# Side-chain changes in a nanobody against a Leptospirillum HEPN domain

The nanobody covered a largely helical surface of a HEPN domain-containing protein from Leptospirillum. This surface was rich in aromatic side chains, with histidines and basic residues among them and short loops alongside.

Target sequence: MPNSTDHLRYAEKHESFSNYLITQNIYLGWAITGLFYAAIHYIEAFLATVNIHSSQHRTRDSIIAENENLREVFLDFQELKNDSTQARYYGSEFTSDIVQERLENLQSLKSHILSLTK

Starting nanobody (VHH): QVQLVESGGGLVQAGGSLRLSCAASGYTDSIFFMGWFRQAPGKEREGVAAMILLEDAPLYADSVKGRFTISRDKGKNTVYLQMDSLKPEDTATYYCAAILVDEAGGFTDQWGQGTQVTVSS

Predicted complex (target, then binder):
Amino acid sequence: MPNSTDHLRYAEKHESFSNYLITQNIYLGWAITGLFYAAIHYIEAFLATVNIHSSQHRTRDSIIAENENLREVFLDFQELKNDSTQARYYGSEFTSDIVQERLENLQSLKSHILSLTK
Amino acid sequence: QVQLVESGGGLVQAGGSLRLSCAASGYTDSIFFMGWFRQAPGKEREGVAAMILLEDAPLYADSVKGRFTISRDKGKNTVYLQMDSLKPEDTATYYCAAILVDEAGGFTDQWGQGTQVTVSS
Repeated sequence: MPNSTDHLRYAEKHESFSNYLITQNIYLGWAITGLFYAAIHYIEAFLATVNIHSSQHRTRDSIIAENENLREVFLDFQELKNDSTQARYYGSEFTSDIVQERLENLQSLKSHILSLTK
Repeated sequence: QVQLVESGGGLVQAGGSLRLSCAASGYTDSIFFMGWFRQAPGKEREGVAAMILLEDAPLYADSVKGRFTISRDKGKNTVYLQMDSLKPEDTATYYCAAILVDEAGGFTDQWGQGTQVTVSS
């Protein structure tokens, strides 16, 4: 099972992957999907420090919404999740402006998470 | 240091199916992403389908969703592209590509030599 340090490393890999795709100015839906996976791993890095795990009975969304340390990033997380779902399943084209907004969502979430895990 | 070899291309009638394979060899532990890109004569190369290997997460271009399926054999460092309901506009050279992460965290890409897919009316 990945520990907090593993999750931070995975988050950084996904973030760097998405930035690479963005610099190519193609595959923007794929870049947004990478940003979403980065956000997941930032969240899981914090959850690992407090030994919280999602399950069929307690989803990641509900954990984020209910946790006093995480609820602040719930909207950022949901925007990334929704656009990742659109990119993977519903055939949406994304503009560079939308991708920039999702980058800002990730950076806000990342900054908050890093403040919690120090 | 990673080599990619594509196979499975050919000539098929519209509505038909083909299955492409891409086998990776060499320092395959560095592979973060594997996928398929295509290029028709006179057109820019475009992404078709790919997988983020850490997540087992498939990614698709809008033009192929519902018709193409990417999968992998985790034990063999091989990705497959099942192409169903093929259309003449799918005609292109299909390239396997991988994005590698090095020990310093930098990304590089590797490309196969390509396999021709021709879909006739």

Residues were numbered sequentially along each chain rather than by an antibody convention. At the start, the binder's CDR1 and CDR3 met around the target's F17, CDR2 stretched from the target's Y10 to W30 and Y37, and the framework reached the target's Y27 and G91. All structures and effects on binding were computed, and none was tested by experiment.

## 1. P58D/G105L

In the starting design, P58 of CDR2 only grazed the target's R88, and G105 of CDR3 had no lasting contact. Changing both was predicted to strengthen binding, and this mutant became the running best. D58 formed a salt bridge and a backbone hydrogen bond with R88, while L105 stayed clear of the target. Charge pairing offered a possible explanation, but the two changes could not be separated.

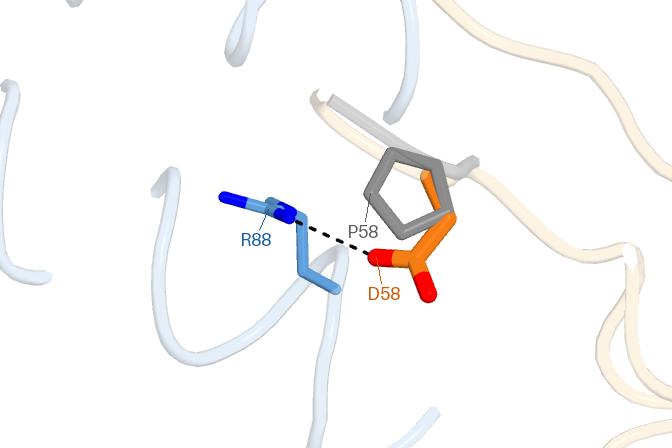
P58D beside the target's R88, with the old side chain in gray, the new one in orange and the target in blue. Each close-up shows one of several predicted models, with close polar atoms joined by dashes; the description keeps to bonds found in a majority of the models.

## 2. E55G/D58I/I99V

The binder's E55, in CDR2, hydrogen-bonded to the target's H14 and H41 and lay against Y37. D58 paired with the target's R88, and I99 of CDR3 rested on the target's F17 and Y20. The mutant was far less likely to bind, by the model, and was discarded. No reliable binding arrangement emerged. Removing both carboxylates while shortening a hydrophobic side chain may have cost too much at once.

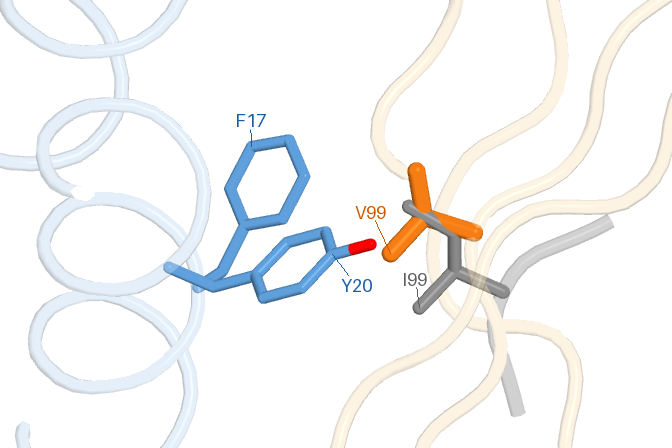
I99V with the target's F17 and Y20.

## 3. I52D/E103Q/F107I

I52 of CDR2 leaned on the target's F17. In CDR3, E103 brushed the target's R9, and F107 covered the target's S16 and F17. Predicted binding was greatly reduced. D52 hydrogen-bonded to the target's H14, which lost its bond to the binder's E55; Q103 made no stable contact, and I107 lay against S16 and Y20. A second carboxylate may have competed for the histidine while F17 lost hydrophobic cover.

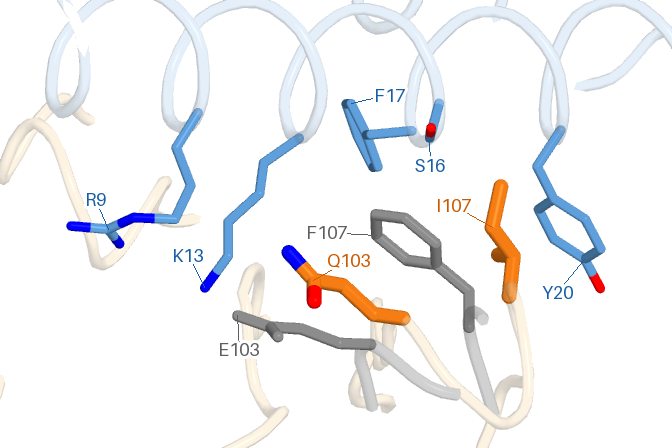
F107I and E103Q with the target's R9, K13, S16, F17 and Y20.

## 4. D58A/E103Y

These changes replaced the binder's salt bridge partner for the target's R88 and the glutamate that skimmed the target's R9. Predicted binding was essentially unchanged, so mutant 1 remained the running best. A58 hardly reached R88, Y103 found no regular partner, and the binder's I99 slipped off the target's F17. The salt bridge therefore seemed dispensable, perhaps because water competes well for exposed charges.

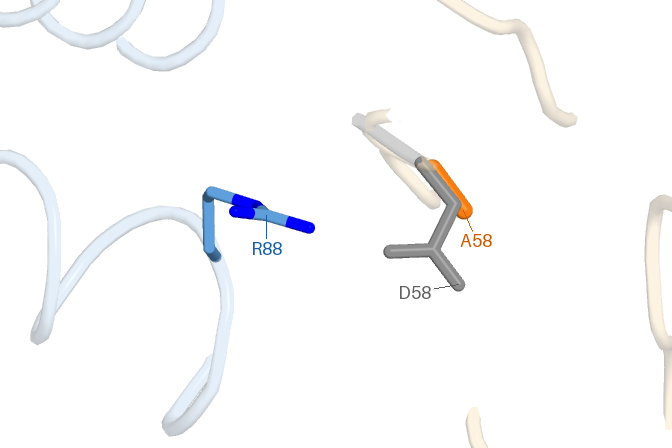
D58A with the target's R88.

## 5. I52A/F107G

The binder's I52 and F107 both touched the target's F17, and F107 also met S16. Trimming them produced a much poorer predicted binder. A52 no longer held any contact, and G107 only grazed the target's Y20. The binder's V101 came to touch F17, but probably could not replace the lost nonpolar surface.

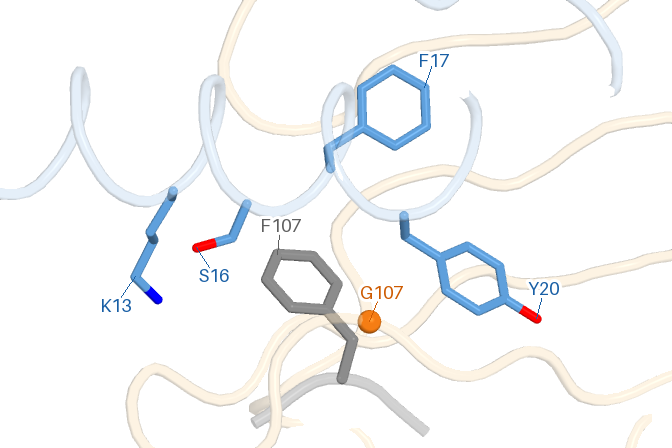
F107G with the target's K13, S16, F17 and Y20.

## 6. E55P/F107M

Proline replaced the binder's glutamate at the target's H14 and H41, and methionine replaced its phenylalanine over the target's S16 and F17. The pair was predicted to weaken binding severely. The model could not place the nanobody with confidence, as in mutant 2, which also lacked E55. This suggested that the histidine hydrogen bonds anchored CDR2, although proline's backbone constraint or the methionine could have contributed.

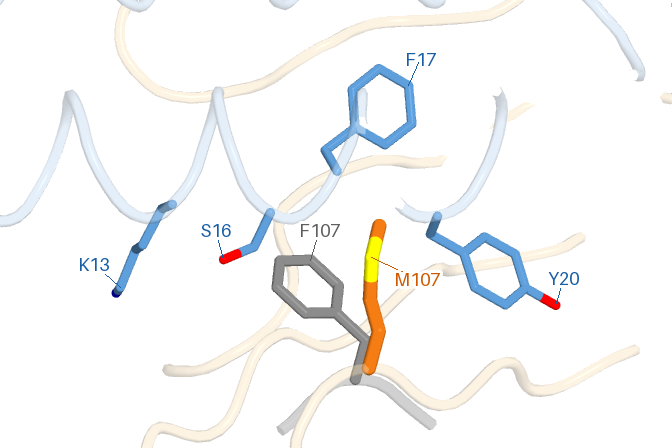
F107M with the target's K13, S16, F17 and Y20.

## 7. F32W/L54S/F107Y

F32 of CDR1 lay across the target's K13, H14 and F17, L54 of CDR2 touched the target's Y10, and F107 sat over the target's S16 and F17. The mutant was a poorer predicted binder. W32 extended its reach to Y10, whereas S54 merely brushed H14. Y107 hydrogen-bonded to the backbone of S16 and lay on Y20 instead of F17. The added contacts may not have made up for the missing leucine.

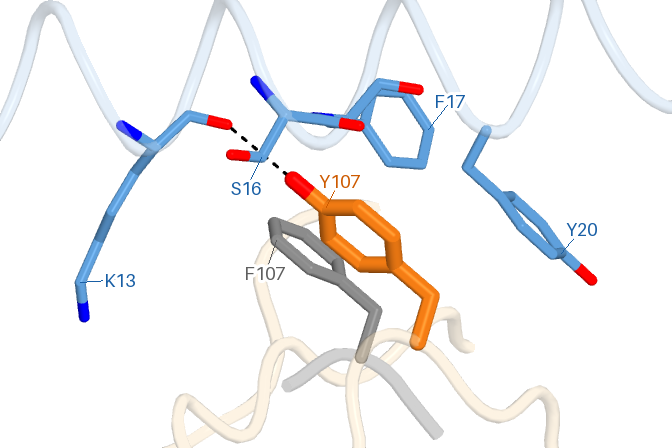
F107Y with the target's K13, S16, F17 and Y20.

## 8. F33L/L54F

The binder's F33, in CDR1, bridged the target's F17 and W30, while L54 rested on the target's Y10. Exchanging these residue types reduced predicted binding. L33 kept both partners, and F54 spread over Y10, K13 and H14. Elsewhere, the binder's D58 lost its salt bridge and I99 left the target's Y20. The larger ring may have nudged CDR2, but the contacts gave no clear explanation.

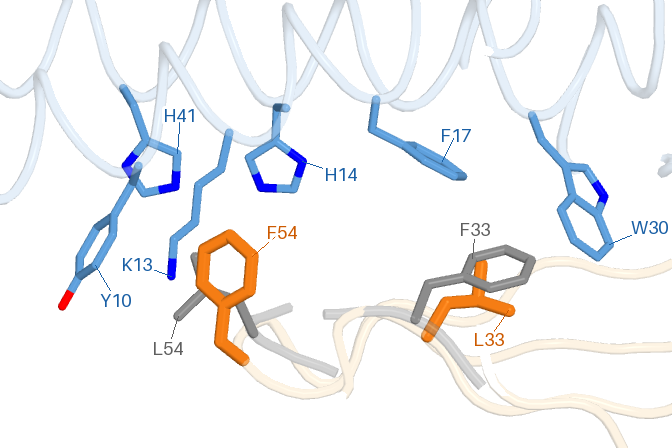
L54F and F33L with the target's Y10, K13, H14, F17, W30 and H41.

## 9. A50V/F107Y

A50 of CDR2 sat against the target's W30, and F107 against the target's S16 and F17. With both enlarged, the nanobody was less likely to bind, by the model. V50 still met W30, but Y107 touched only Y20, and the binder's I99 lost F17. Crowding at the tryptophan and thinner cover of F17 were both plausible causes.

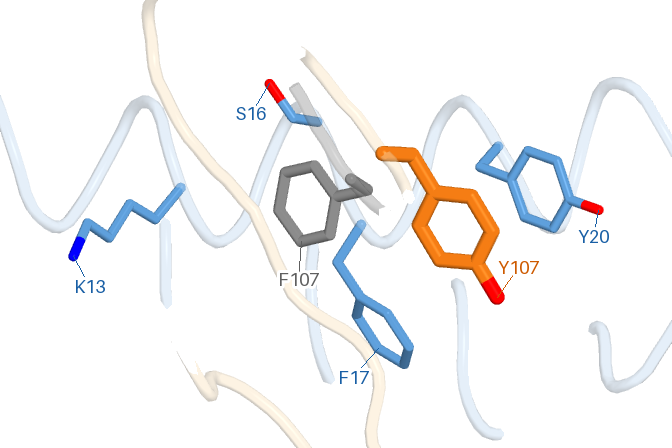
F107Y with the target's K13, S16, F17 and Y20.

## 10. A50P/D58E

The binder's alanine on the target's W30 became proline, and its aspartate at the target's R88 was lengthened to glutamate. Predicted binding fell sharply. The nanobody shifted on the target, with P50 still on W30 and E58 scarcely reaching R88. Because mutant 4 had tolerated losing the salt bridge, the likelier cause was proline distorting the strand at the base of CDR2.

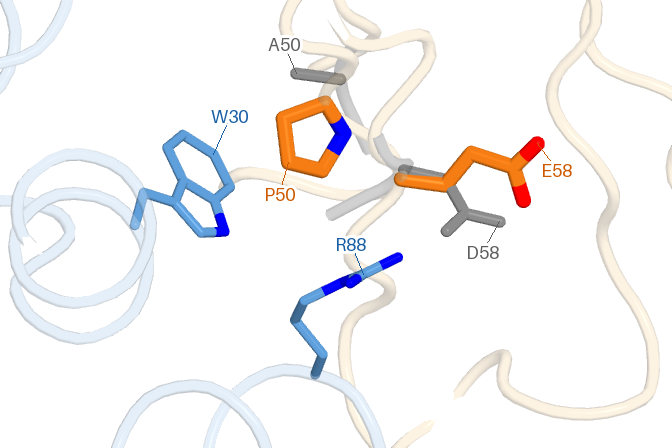
A50P and D58E with the target's W30 and R88.

## 11. I52Y/F107E

The binder's I52 and F107, which shared the target's F17, were changed to an aromatic and an acidic residue, respectively. The result was a far poorer predicted binder. Y52 touched the target's H14, F17, T33, G34 and Y37 and hydrogen-bonded to the backbone of W30, while E107 kept no contact. The binder's I99 also lost the target's Y20. Tyrosine may have wedged the surfaces apart, and glutamate probably suited the aromatic patch badly.

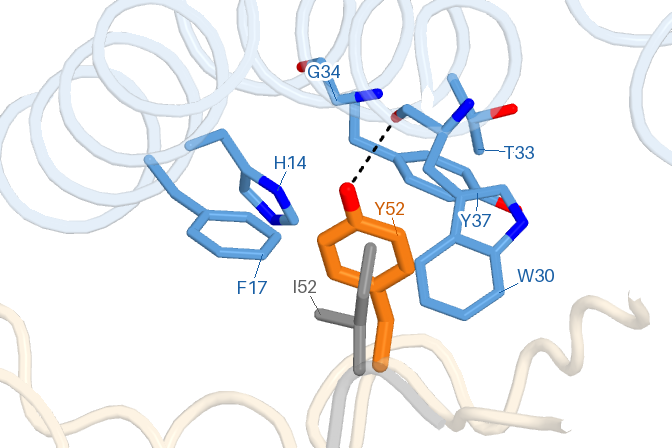
I52Y with the target's H14, F17, W30, T33, G34 and Y37.

## 12. D58P/F107V

The binder's D58, paired with the target's R88, reverted to proline, and valine replaced F107 over the target's S16 and F17. Predicted binding improved, making this mutant the running best, with L105 retained. P58 only grazed R88, again suggesting that the salt bridge was unnecessary. V107 settled against S16 and Y20. A compact nonpolar side chain may have fitted well there, although the proline could have shared the credit.

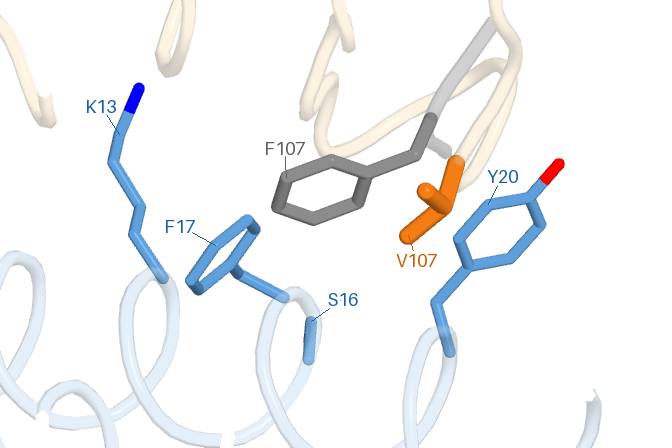
F107V with the target's K13, S16, F17 and Y20.

## 13. A50I/A57Y/V107Y

In CDR2, A50 touched the target's W30 and A57 the target's Y37, while V107 of CDR3 lay on the target's S16 and Y20. Enlarging all three was predicted to weaken binding greatly. I50 reached F17 as well as W30, Y57 left Y37 to hydrogen-bond with the target's R88 and Y89, and Y107 kept only Y20. The binder's F33, I52 and I99 lost aromatic contacts. The combined bulk probably disturbed a close fit.

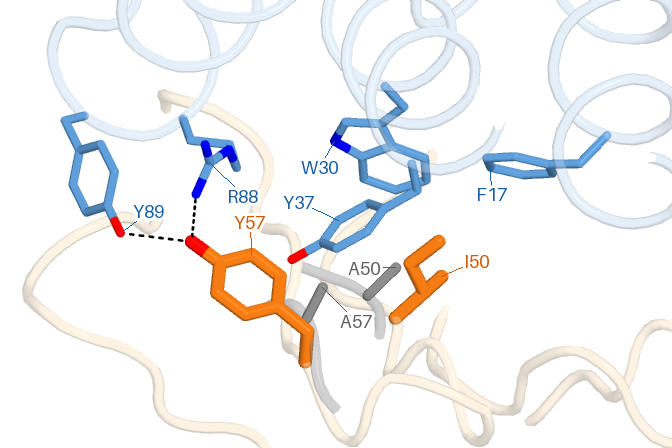
A57Y and A50I with the target's F17, W30, Y37, R88 and Y89.

## 14. F33L/A57V/D109E

The binder's F33 spanned the target's F17 and W30, A57 rested on the target's Y37, and D109 of CDR3 hydrogen-bonded to the target's Y20. This mutant was more likely to bind, by the model, and replaced mutant 12 as the running best. L33 touched only F17, V57 stayed on Y37, and E109 both bonded to Y20 and lay against it. The binder's I52 lost F17, and I99 lost Y20. Fuller contact with the tyrosines may have outweighed these losses, though no change was isolated.

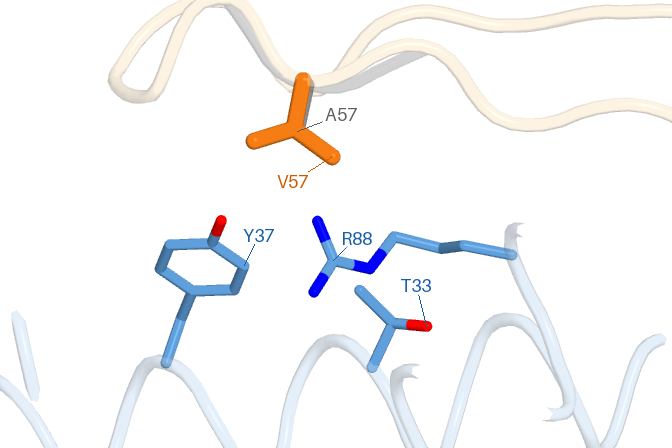
A57V with the target's T33, Y37 and R88.

## 15. V57R/V107T

Polar residues replaced the binder's valines at the target's Y37 and at its S16 and Y20. Predicted binding was much reduced. R57 hydrogen-bonded to Y37 but came close to the target's positively charged R88, and T107 retained only Y20. Charge repulsion and a hydroxyl in place of a methyl group could each have been costly.

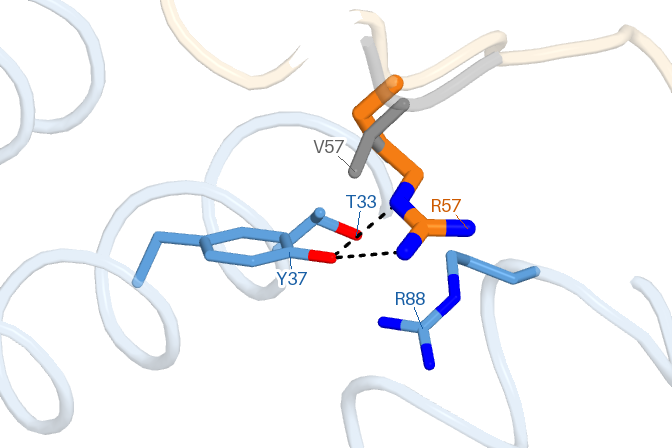
V57R with the target's T33, Y37 and R88.

## 16. F32L/L54G

The binder's F32 covered the target's K13, H14 and F17, and L54 by then touched both Y10 and H14 of the target. Shrinking them gave a poorer predicted binder. L32 kept the same partners, but G54 had none. As with serine in mutant 7, leaving Y10 without the leucine seemed a likely cost, although position 32 had changed in both cases.

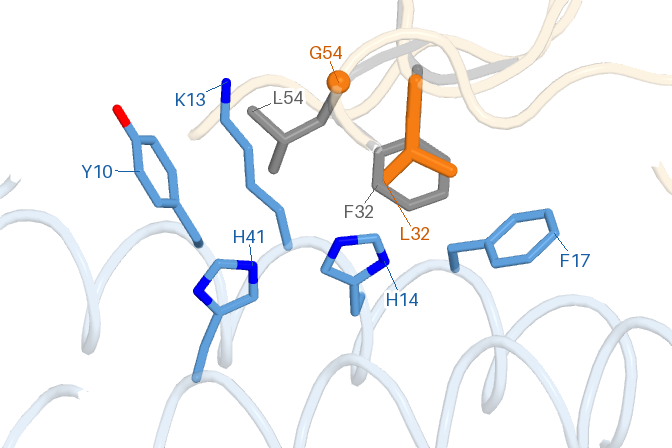
F32L and L54G with the target's Y10, K13, H14, F17 and H41.

## 17. L54I/E55D

The binder's L54 lay on the target's Y10 and H14, next to E55, which bonded to the target's H14 and H41. Predicted binding stayed about the same, and the changes were not kept. I54 held both partners and added K13, while D55 preserved the histidine hydrogen bonds. Aliphatic character at the first position and a carboxylate at the second appeared to matter more than exact shape.

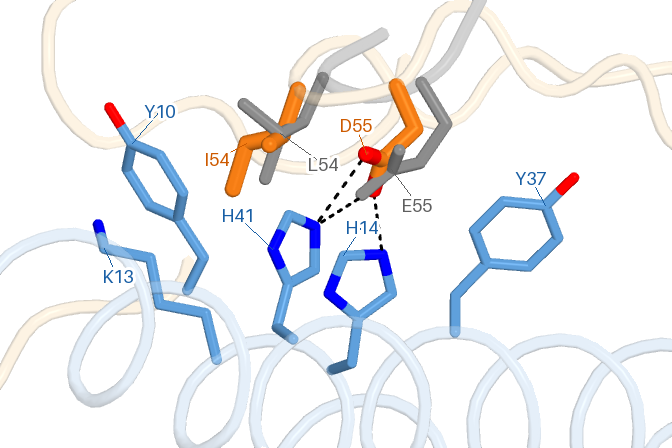
E55D and L54I with the target's Y10, K13, H14, Y37 and H41.

## The resulting design and the target's preferences

Mutant 14 was the best design overall, differing from the start by F33L/A57V/G105L/F107V/D109E. It was a far better predicted binder than the starting nanobody, and its interface was modeled with confidence.

Final nanobody: QVQLVESGGGLVQAGGSLRLSCAASGYTDSIFLMGWFRQAPGKEREGVAAMILLEDVPLYADSVKGRFTISRDKGKNTVYLQMDSLKPEDTATYYCAAILVDEALGVTEQWGQGTQVTVSS

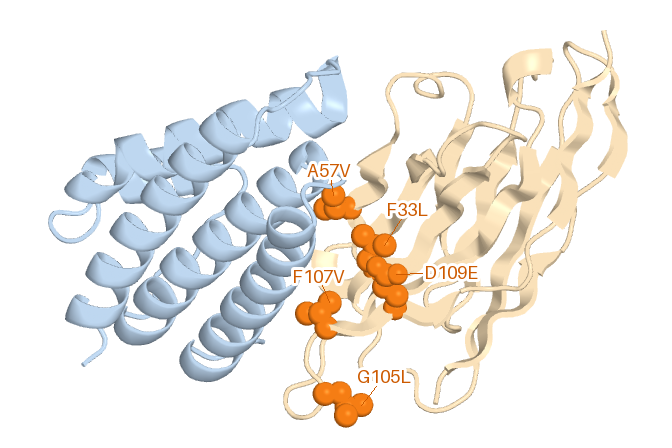
The final complex, with the target in pale blue, the binder in pale orange and side chains that differ from the start as orange spheres.

Since every mutant combined changes, the preferences were inferred from recurring patterns. The predictions favored a carboxylate, glutamate or aspartate, at binder position 55 to engage the target's H14 and H41, with leucine or isoleucine at 54 against Y10. They favored nonpolar cover of the target's F17 from binder F32, L33 and I99, and of W30 from A50, L59 and framework F37. Valine suited binder position 57 on the target's Y37 and position 107 on S16 and Y20, alongside an acid at 109 bonding to Y20. Pairing a charge with the target's R88 appeared optional.

The predictions disfavored mutants that removed the acid at binder position 55, enlarged A50, replaced I52, or put a very small or aromatic residue at 54. They also went against those with arginine or tyrosine at 57, or with tyrosine, glycine or a polar side chain at 107. Overall, they favored a preserved histidine anchor and closely fitting nonpolar side chains over bulk that merely added contacts.